Editing a nanobody against a NifU family protein

The target was a NifU family protein from Chloroflexota, possibly a single domain of it: MLMVTGNPIPKREMSKIPETATPPERMKALIETLNAYIAHYHGGSVEMVSFDGERLEVSLGGACEGCSLSEMTLQGWIKGTVQPFFPDLKEVVSAK

The starting nanobody, numbered sequentially rather than by an antibody scheme: QVQLVESGGGLAQAGGSLRLSCAASGRTSEILVMAWFRQPPGKEREFVAAGLVPLAMSYYADSVKGRFTISRDNAKNTVYLQMNSLKPEDTAVYYCAARVPFGDHYGAPFDYWGQGTQVTVSS

Co-folded model of the target and the binder:
């Protein structure tokens, strides 16, 4: 099979997160990377509003028109994706 | 559709080193997180390390922090686990796992798993 896809998001590799980064700084970097994937593949957006160690509040923008995800499904996917990096995270909510 | 194949396991002496590889194939552009888990003999599978692809961020279990390093070769779609200062307690089957965006796995952290590679560390 011909490989038709490569790394679709070329830029985040250039920055490493400092060892001294605080939990909100680490979460923001992770959300920025997720946003790049979401924007590239689905045309939506996600931005971090706040993070206190247990509760992550995000702002969702644009529609993922091709994927038809509900807001709750997207919040669940975000939680599952970030959980390995933040084991104490309890919830992800959308700001309005 | 992502396939993960681990390699690089084997026998090591305490204090020694091994490097595990996880080669990903298929729709690899969708991979967002790559992780290593291990299952010691008679115990449940436990987390070892994870990295955000393209490895802008990583996280390690306390038991391996400072000894193990996760890294990636983007050209080969391969993630590595460099294991230094090995201890007999590191003996386990090591599994590679991957998370993709927008999967149906609402509470589950990983969507794809390899078949595992055995690491045995003798005293």
């Amino acid at each position: 099979m011909l490989m038709v896809t490569g790394n679709p998001i070329p830029k985040r590799e250039m920055s490493k997160i400092p060892e001294t980064a605080t939990p909100p700084e680490r979460m923001k970097a992770l959300i920025e990377t997720l946003n790049a994937y979401i924007a590239h593949y689905h045309g939506g957006s996600v931005e971090m509003v706040s993070f206190d160690g247990e509760r992550l509040e995000v702002s969702l923008g644009g529609a993922c028109e091709g994927c038809s995800l509900s807001e709750m499904t997207l919040q669940g996917w975000i939680k599952g994706t970030v959980q390995p990096f933040f084991p104490d995270l309890k919830e992800v909510v959308s700001a309005k | 559709q992502v396939q993960l194949v681990e390699s690089g396991g084997g026998l090591a002496q305490a204090g020694g080193s091994l490097r595990l590889s996880c080669a990903a194939s298929g729709r690899t552009s969708e991979i967002l997180v790559m992780a290593w888990f291990r299952q010691p003999p008679g115990k449940e599978r436990e987390f070892v390390a994870a990295g955000l692809v393209p490895l802008a961020m990583s996280y390690y279990a306390d038991s391996v922090k400072g000894r193990f390093t996760i890294s990636r070769d983007n050209a080969k779609n391969t993630v590595y686990l460099q294991m230094n200062s090995l201890k007999p307690e590191d003996t386990a089957v090591y599994y590679c796992a991957a998370r993709v965006p927008f999967g149906d796995h609402y509470g589950a952290p990983f969507d794809y798993w390899g078949q595992g590679t055995q690491v045995t560390v003798s005293s």

None of these binders was made or tested, so all structures and binding effects are computed predictions.

Round 1 tried V33H in the binder's CDR1, and the predicted effect was negative. The valine had rested against target F85, whereas the histidine variant could not be placed on the target with confidence. A larger, more polar ring may have been a poor match for that hydrophobic contact. The starting design remained the parent, the best design so far and the base for the next edit.

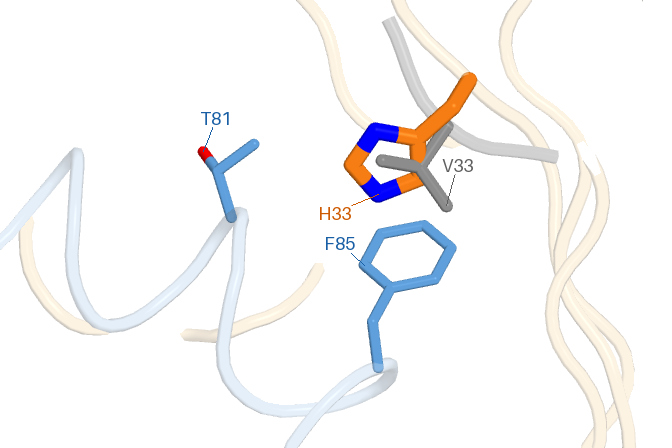
V33H near target T81 and F85, with the old side chain gray, the new one orange and target residues blue. The close-ups each come from a single predicted structure, whose polar contacts are dashed; the discussion ignores those that don't recur across predictions.

In round 2, the neighboring edit L32K was expected to hurt. The leucine had sat among target L34, Y37, W77 and T81, a largely nonpolar patch formed by helices. Lysine gave no reliable pose, plausibly because its charge was costly to bury there.

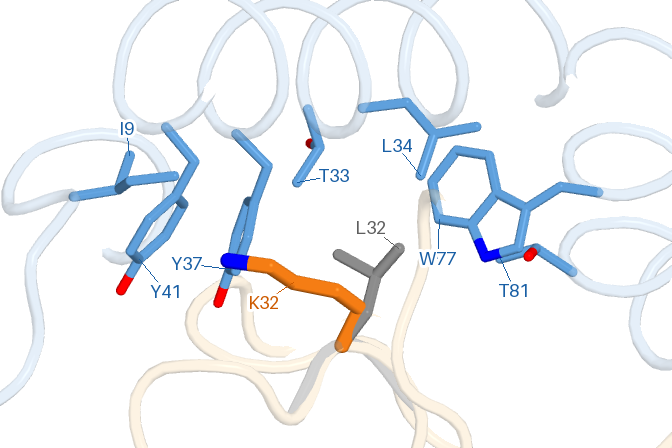
L32K laid onto the earlier design's pose, with target L34, Y37, W77 and T81.

Round 3 combined L32Y with F102Y in CDR3, for a negative predicted effect. Binder F102 had reached target I38, H42, L69, L74 and W77. The edits added a bulky ring at 32 and a hydroxyl at 102, both in mostly hydrophobic surroundings. The binding mode became uncertain, and either could have been responsible.

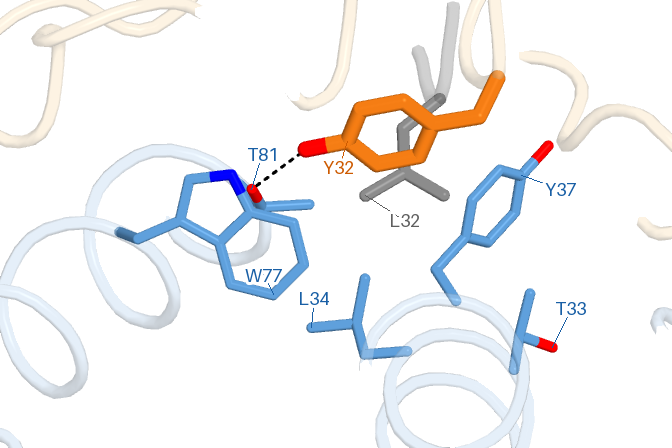
L32Y with target L34, Y37, W77 and T81.

Round 4 made Y106G and P109T in CDR3, with no appreciable predicted change. Binder Y106 had lain against target G76, and binder P109 against target P84. Neither replacement kept a steady contact, and the backbone hydrogen bond from binder I31 to target Y37 also disappeared. These contacts seemed dispensable, but with no gain the parent stayed.

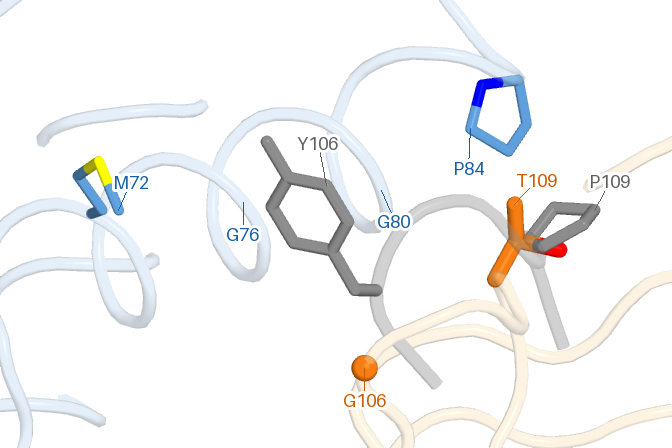
Y106G and P109T with target M72, G76, G80 and P84.

The pair in round 5, V33Q and P109M, was expected to hurt. The original residues had touched target F85 and P84 respectively, and the variant had no dependable pose. A polar residue at 33 was again a suspect, although the longer side chain at 109 could not be cleared.

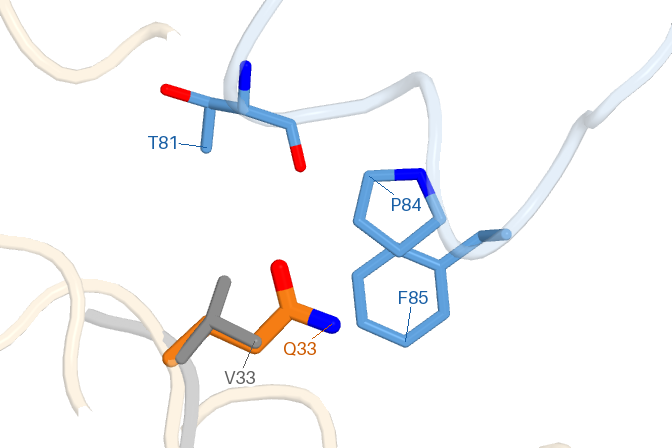
V33Q laid onto the earlier design's pose, with target T81, P84 and F85.

For round 6, M57N in CDR2 and R99H in CDR3, the predicted effect was negative. The methionine had contacted target I17, R26 and L30, while the arginine had lain along target G80 and T81 and hydrogen-bonded to the latter. Both replacements had less reach, and asparagine also gave up a hydrophobic side chain. No convincing complex emerged to show which mattered.

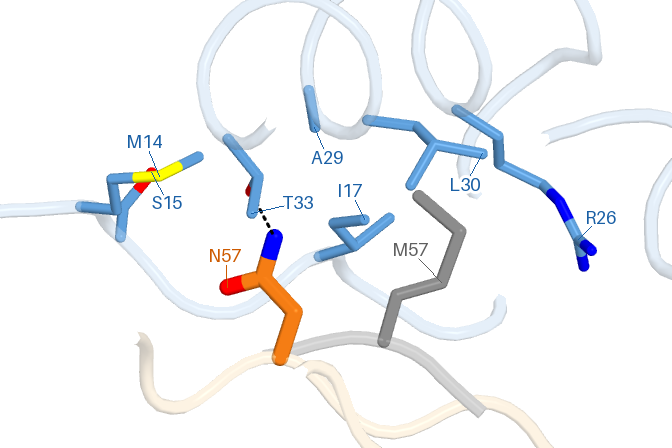
M57N with target I17, R26, A29 and L30.

Round 7 tested L32A alone, and it was expected to hurt. The leucine's packing on target L34, Y37, W77 and T81 gave way to an uncertain pose. Alanine adds neither charge nor bulk, so the likely problem was that a methyl group filled too little of the site.

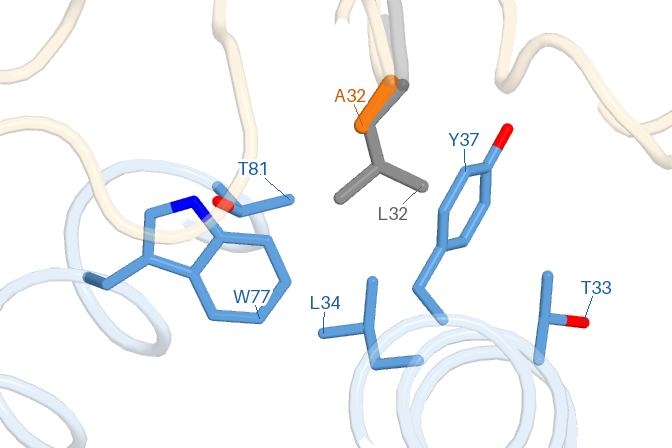
L32A with target L34, Y37, W77 and T81.

F102T, in round 8, was predicted to be roughly neutral and was not kept. Where phenylalanine had nestled among target I38, H42, L69, L74 and W77, threonine only grazed W77. The contacts did not explain why losing so much packing cost so little, but a large aromatic appeared unnecessary here.

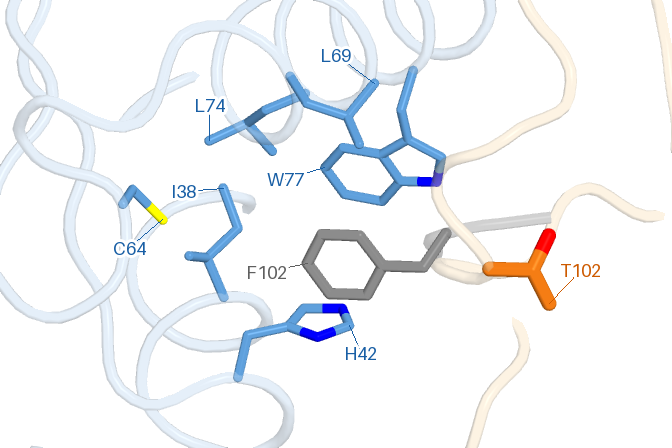
F102T with target I38, H42, L69, L74 and W77.

Round 9 paired L32N with L52F in CDR2, and predicted binding hardly moved. Asparagine retained only target Y37. At 52, leucine had touched target L30 and T33, and phenylalanine extended this to L34, T81 and F85, taking over some of the surface vacated by binder L32. That may have been compensation, though neither edit was tested alone. Binder L55 also gained target A29, while binder F102 and Y106 lost target L69 and G76 respectively. The parent was unchanged.

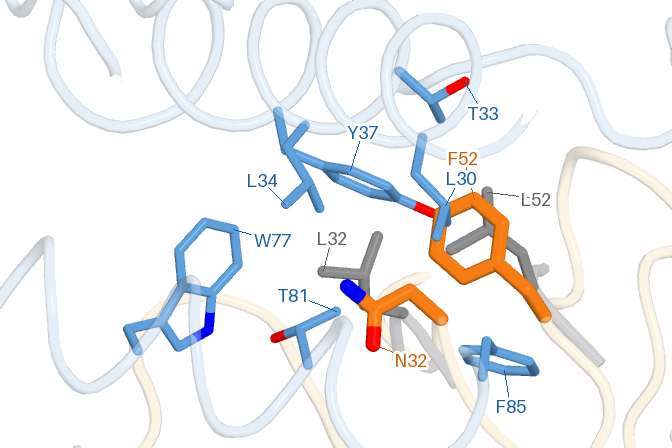
L52F and L32N with target L30, T33, L34, Y37, T81 and F85.

In round 10, S29F in CDR1 made little predicted difference and was set aside. The serine's backbone had hydrogen-bonded to target Y41, whereas phenylalanine leaned on target P8. The backbone hydrogen bond between binder V100 and target W77 was lost too, so the new packing may simply have offset the missing polar contacts.

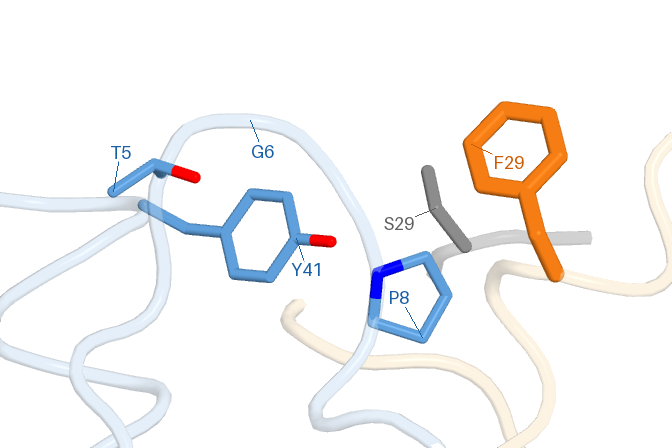
S29F with target P8 and Y41.

Round 11 brought G51S in CDR2 together with R99Y, a combination expected to hurt. The glycine had only brushed target F85, and the arginine had contacted target G80 and T81. The variant could not be positioned reliably. Serine might have crowded CDR2, or a rigid ring might have fitted badly where flexible arginine had lain against the helix.

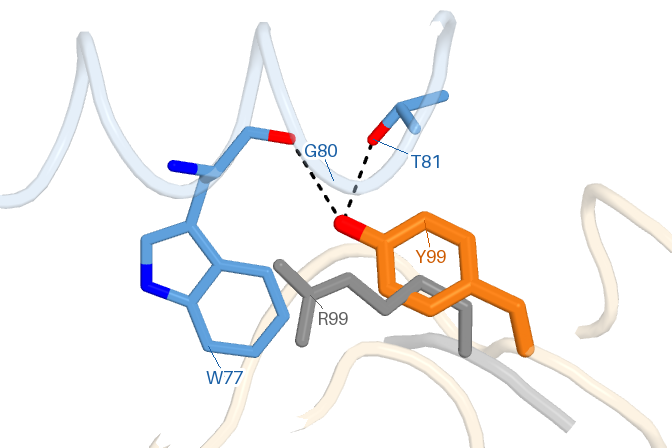
R99Y with target W77, G80 and T81.

The predicted effect of F110Y in round 12 was negligible. This CDR3 position touched target P84 with either ring, and the added hydroxyl found no target partner. Binder Y106 slipped off target G76, and the starting design was still the parent.

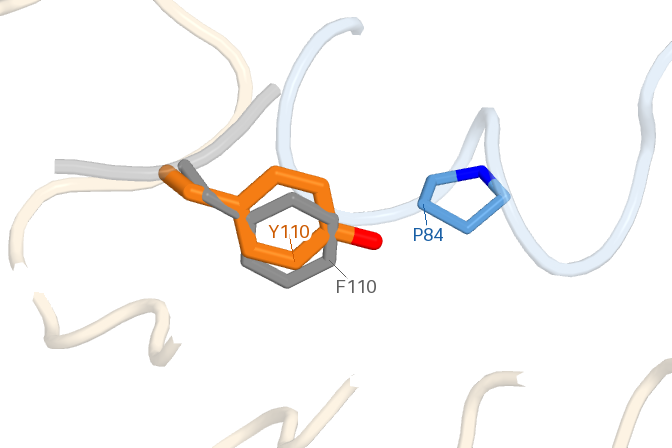
F110Y with target P84.

Round 13 introduced L32V and F102P, and the predicted effect was positive. Valine kept only target Y37 from the leucine's patch, while proline held on to target I38, H42, L69 and W77 and gave up L74. With less packing at both positions, the gain was not obvious from the contacts. Proline may have stiffened CDR3 in a suitable shape while still offering a nonpolar ring, but the credit belonged to the pair. This variant became the parent.

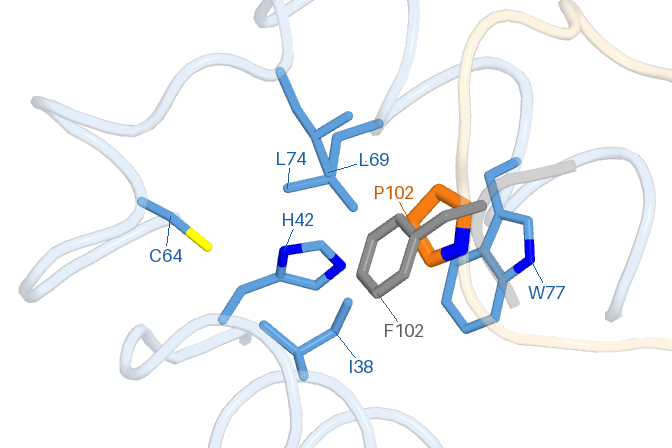
F102P with target I38, H42, L69, L74 and W77.

In round 14, R99Y with P102G was expected to hurt badly. In the new parent, binder R99 lay against target W77 and T81, with hydrogen bonds to T81 and the W77 backbone. Tyrosine removed the arginine's bonding group, while glycine removed both the proline's packing and its restraint on the loop. No trustworthy pose remained, and the blame could not be divided.

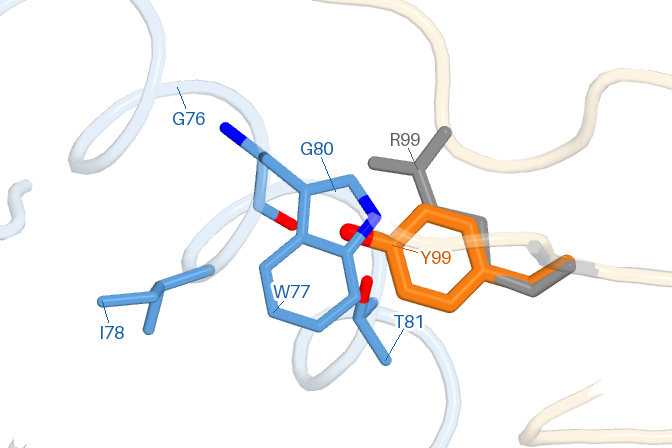
R99Y laid onto the earlier design's pose, with target W77, G80 and T81.

Round 15 tried M57L and G107R, which left predicted binding about level. Methionine had been touching target I17, A29 and L30, and leucine kept only I17. In CDR3, glycine had skimmed target G76 and G80, and arginine found no lasting partner. Binder P102 lost target H42, and binder Y106 lost target M72. Staying hydrophobic at 57 may have limited the cost, but neither edit was carried forward.

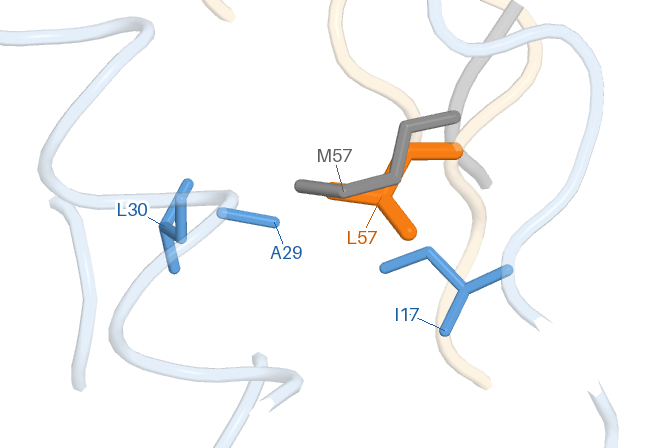
M57L with target I17, A29 and L30.

R99L came alone in round 16, and its predicted effect was negative. Leucine still touched target T81 but could not make the arginine's hydrogen bonds, and the pose shifted. Binder Y106 gained packing on target W77 and a hydrogen bond to the target G76 backbone, and binder P109 reached target G80. Meanwhile, the contacts with target H42 and M72 from binder P102 and Y106 disappeared. Leucine apparently failed to hold the loop as arginine had, and it was dropped.

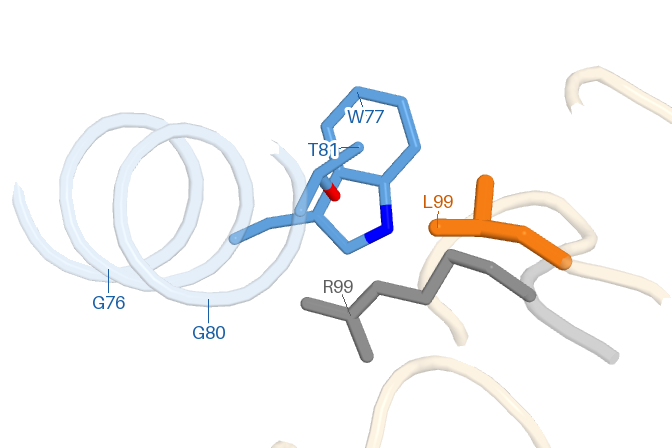
R99L with target G76, W77, G80 and T81.

Round 17 made the CDR2 edit P54A, which was expected to help greatly. Proline had rested on target Y37. Alanine instead met a loop near the target's N-terminus, packing on R12 and forming a backbone-to-backbone hydrogen bond with S15. Proline lacks an amide hydrogen and restricts the backbone, so removing it plausibly let CDR2 pair with that loop. Binder L55 also gained target S15, binder V32 reached target W77, and binder S29 added a hydrogen bond to target Y41. Binder L52 lost target T33 and binder F110 lost target P84. The variant took over as parent.

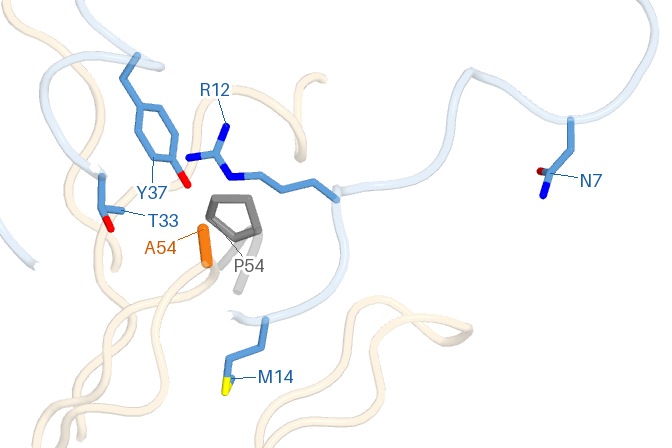
P54A with target R12, M14, T33 and Y37.

Round 18 combined R99I and P109G, and the pair was expected to help. Isoleucine kept the packing on target T81 but lost target G80 and the arginine's hydrogen bonds. Binder P109 had no steady contact by then, and glycine only just reached target G80. Binder F110 returned to target P84, while binder V32 left target W77. The arginine's hydrogen bonds were evidently not essential in this background. The contrast with R99L might have reflected isoleucine's branching, the freedom of glycine or the altered CDR2. Both edits went into the new parent.

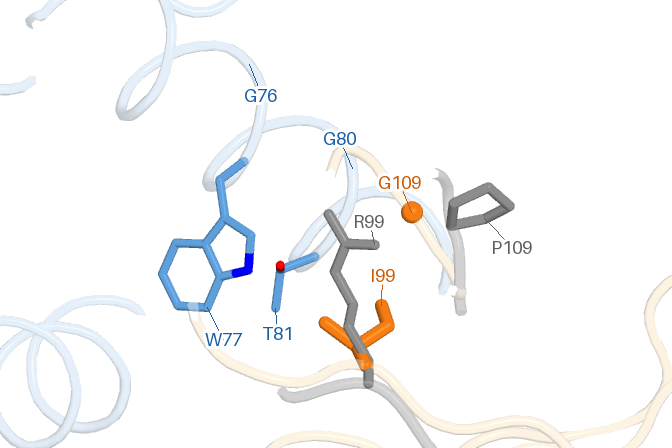
R99I and P109G with target G76, W77, G80 and T81.

In round 19, the CDR3 edits P101A and D104E had essentially no predicted effect. Alanine touched target Y37 and Y41 just as proline had, suggesting that a small nonpolar residue sufficed. Neither acid at 104 engaged the target consistently, and the parent stayed.

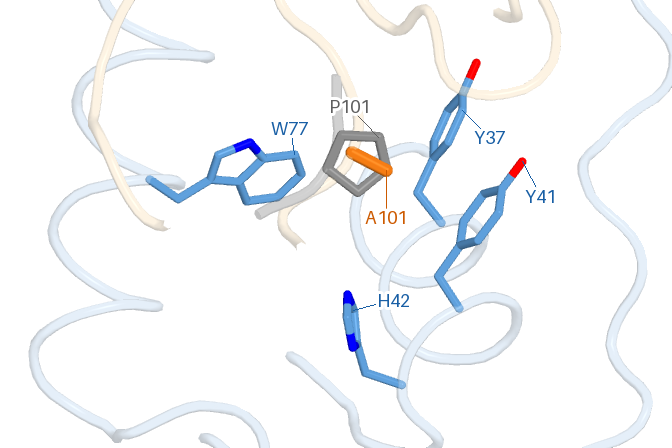
P101A with target Y37, Y41, H42 and W77.

The best design overall came from round 18. It carried L32V, P54A, R99I, F102P and P109G, and was predicted, with a confident interface, to bind far better than the start: QVQLVESGGGLAQAGGSLRLSCAASGRTSEIVVMAWFRQPPGKEREFVAAGLVALAMSYYADSVKGRFTISRDNAKNTVYLQMNSLKPEDTAVYYCAAIVPPGDHYGAGFDYWGQGTQVTVSS

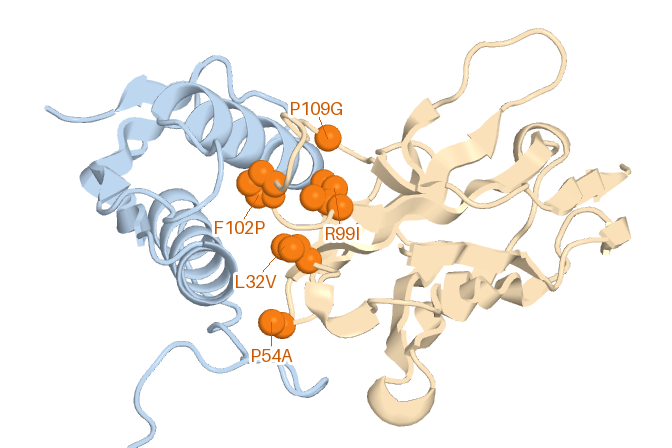
The whole final complex, with the target pale blue, the binder pale orange and side chains that differ from the start as orange spheres.

The predictions favored a binder that covered the target's hydrophobic helical surface and also paired with its N-terminal loop. The clearest single gain came from alanine in place of proline at binder 54. In the final model, binder A54 and A56 made backbone hydrogen bonds with target S15, supported by binder L55 and by framework N74 against target R12. Binder V33, A50, L52, M57 and Y59 gathered around target F85, with L52 and M57 also covering target L30, which argued for nonpolar or aromatic side chains there.

Elsewhere on the helices, the favored residues were compact and hydrophobic: binder V32 on target Y37, binder I99 on target T81, and binder P102 among target I38, L69 and W77. Each was gained as part of a pair. Backbone hydrogen bonds from binder S29, I31, V100 and P102 reached target Y41, Y37, W77 and H42 respectively. Binder positions 104, 106, 107 and 109 looked more forgiving.

The predictions argued against proline at binder 54, lysine or alanine at 32, histidine at 33 and, in the background tested, leucine at 99. Glutamine at 33, rings at 99, asparagine at 57, tyrosine at 32 and tyrosine or glycine at 102 also deserved caution, although they appeared only in combined edits.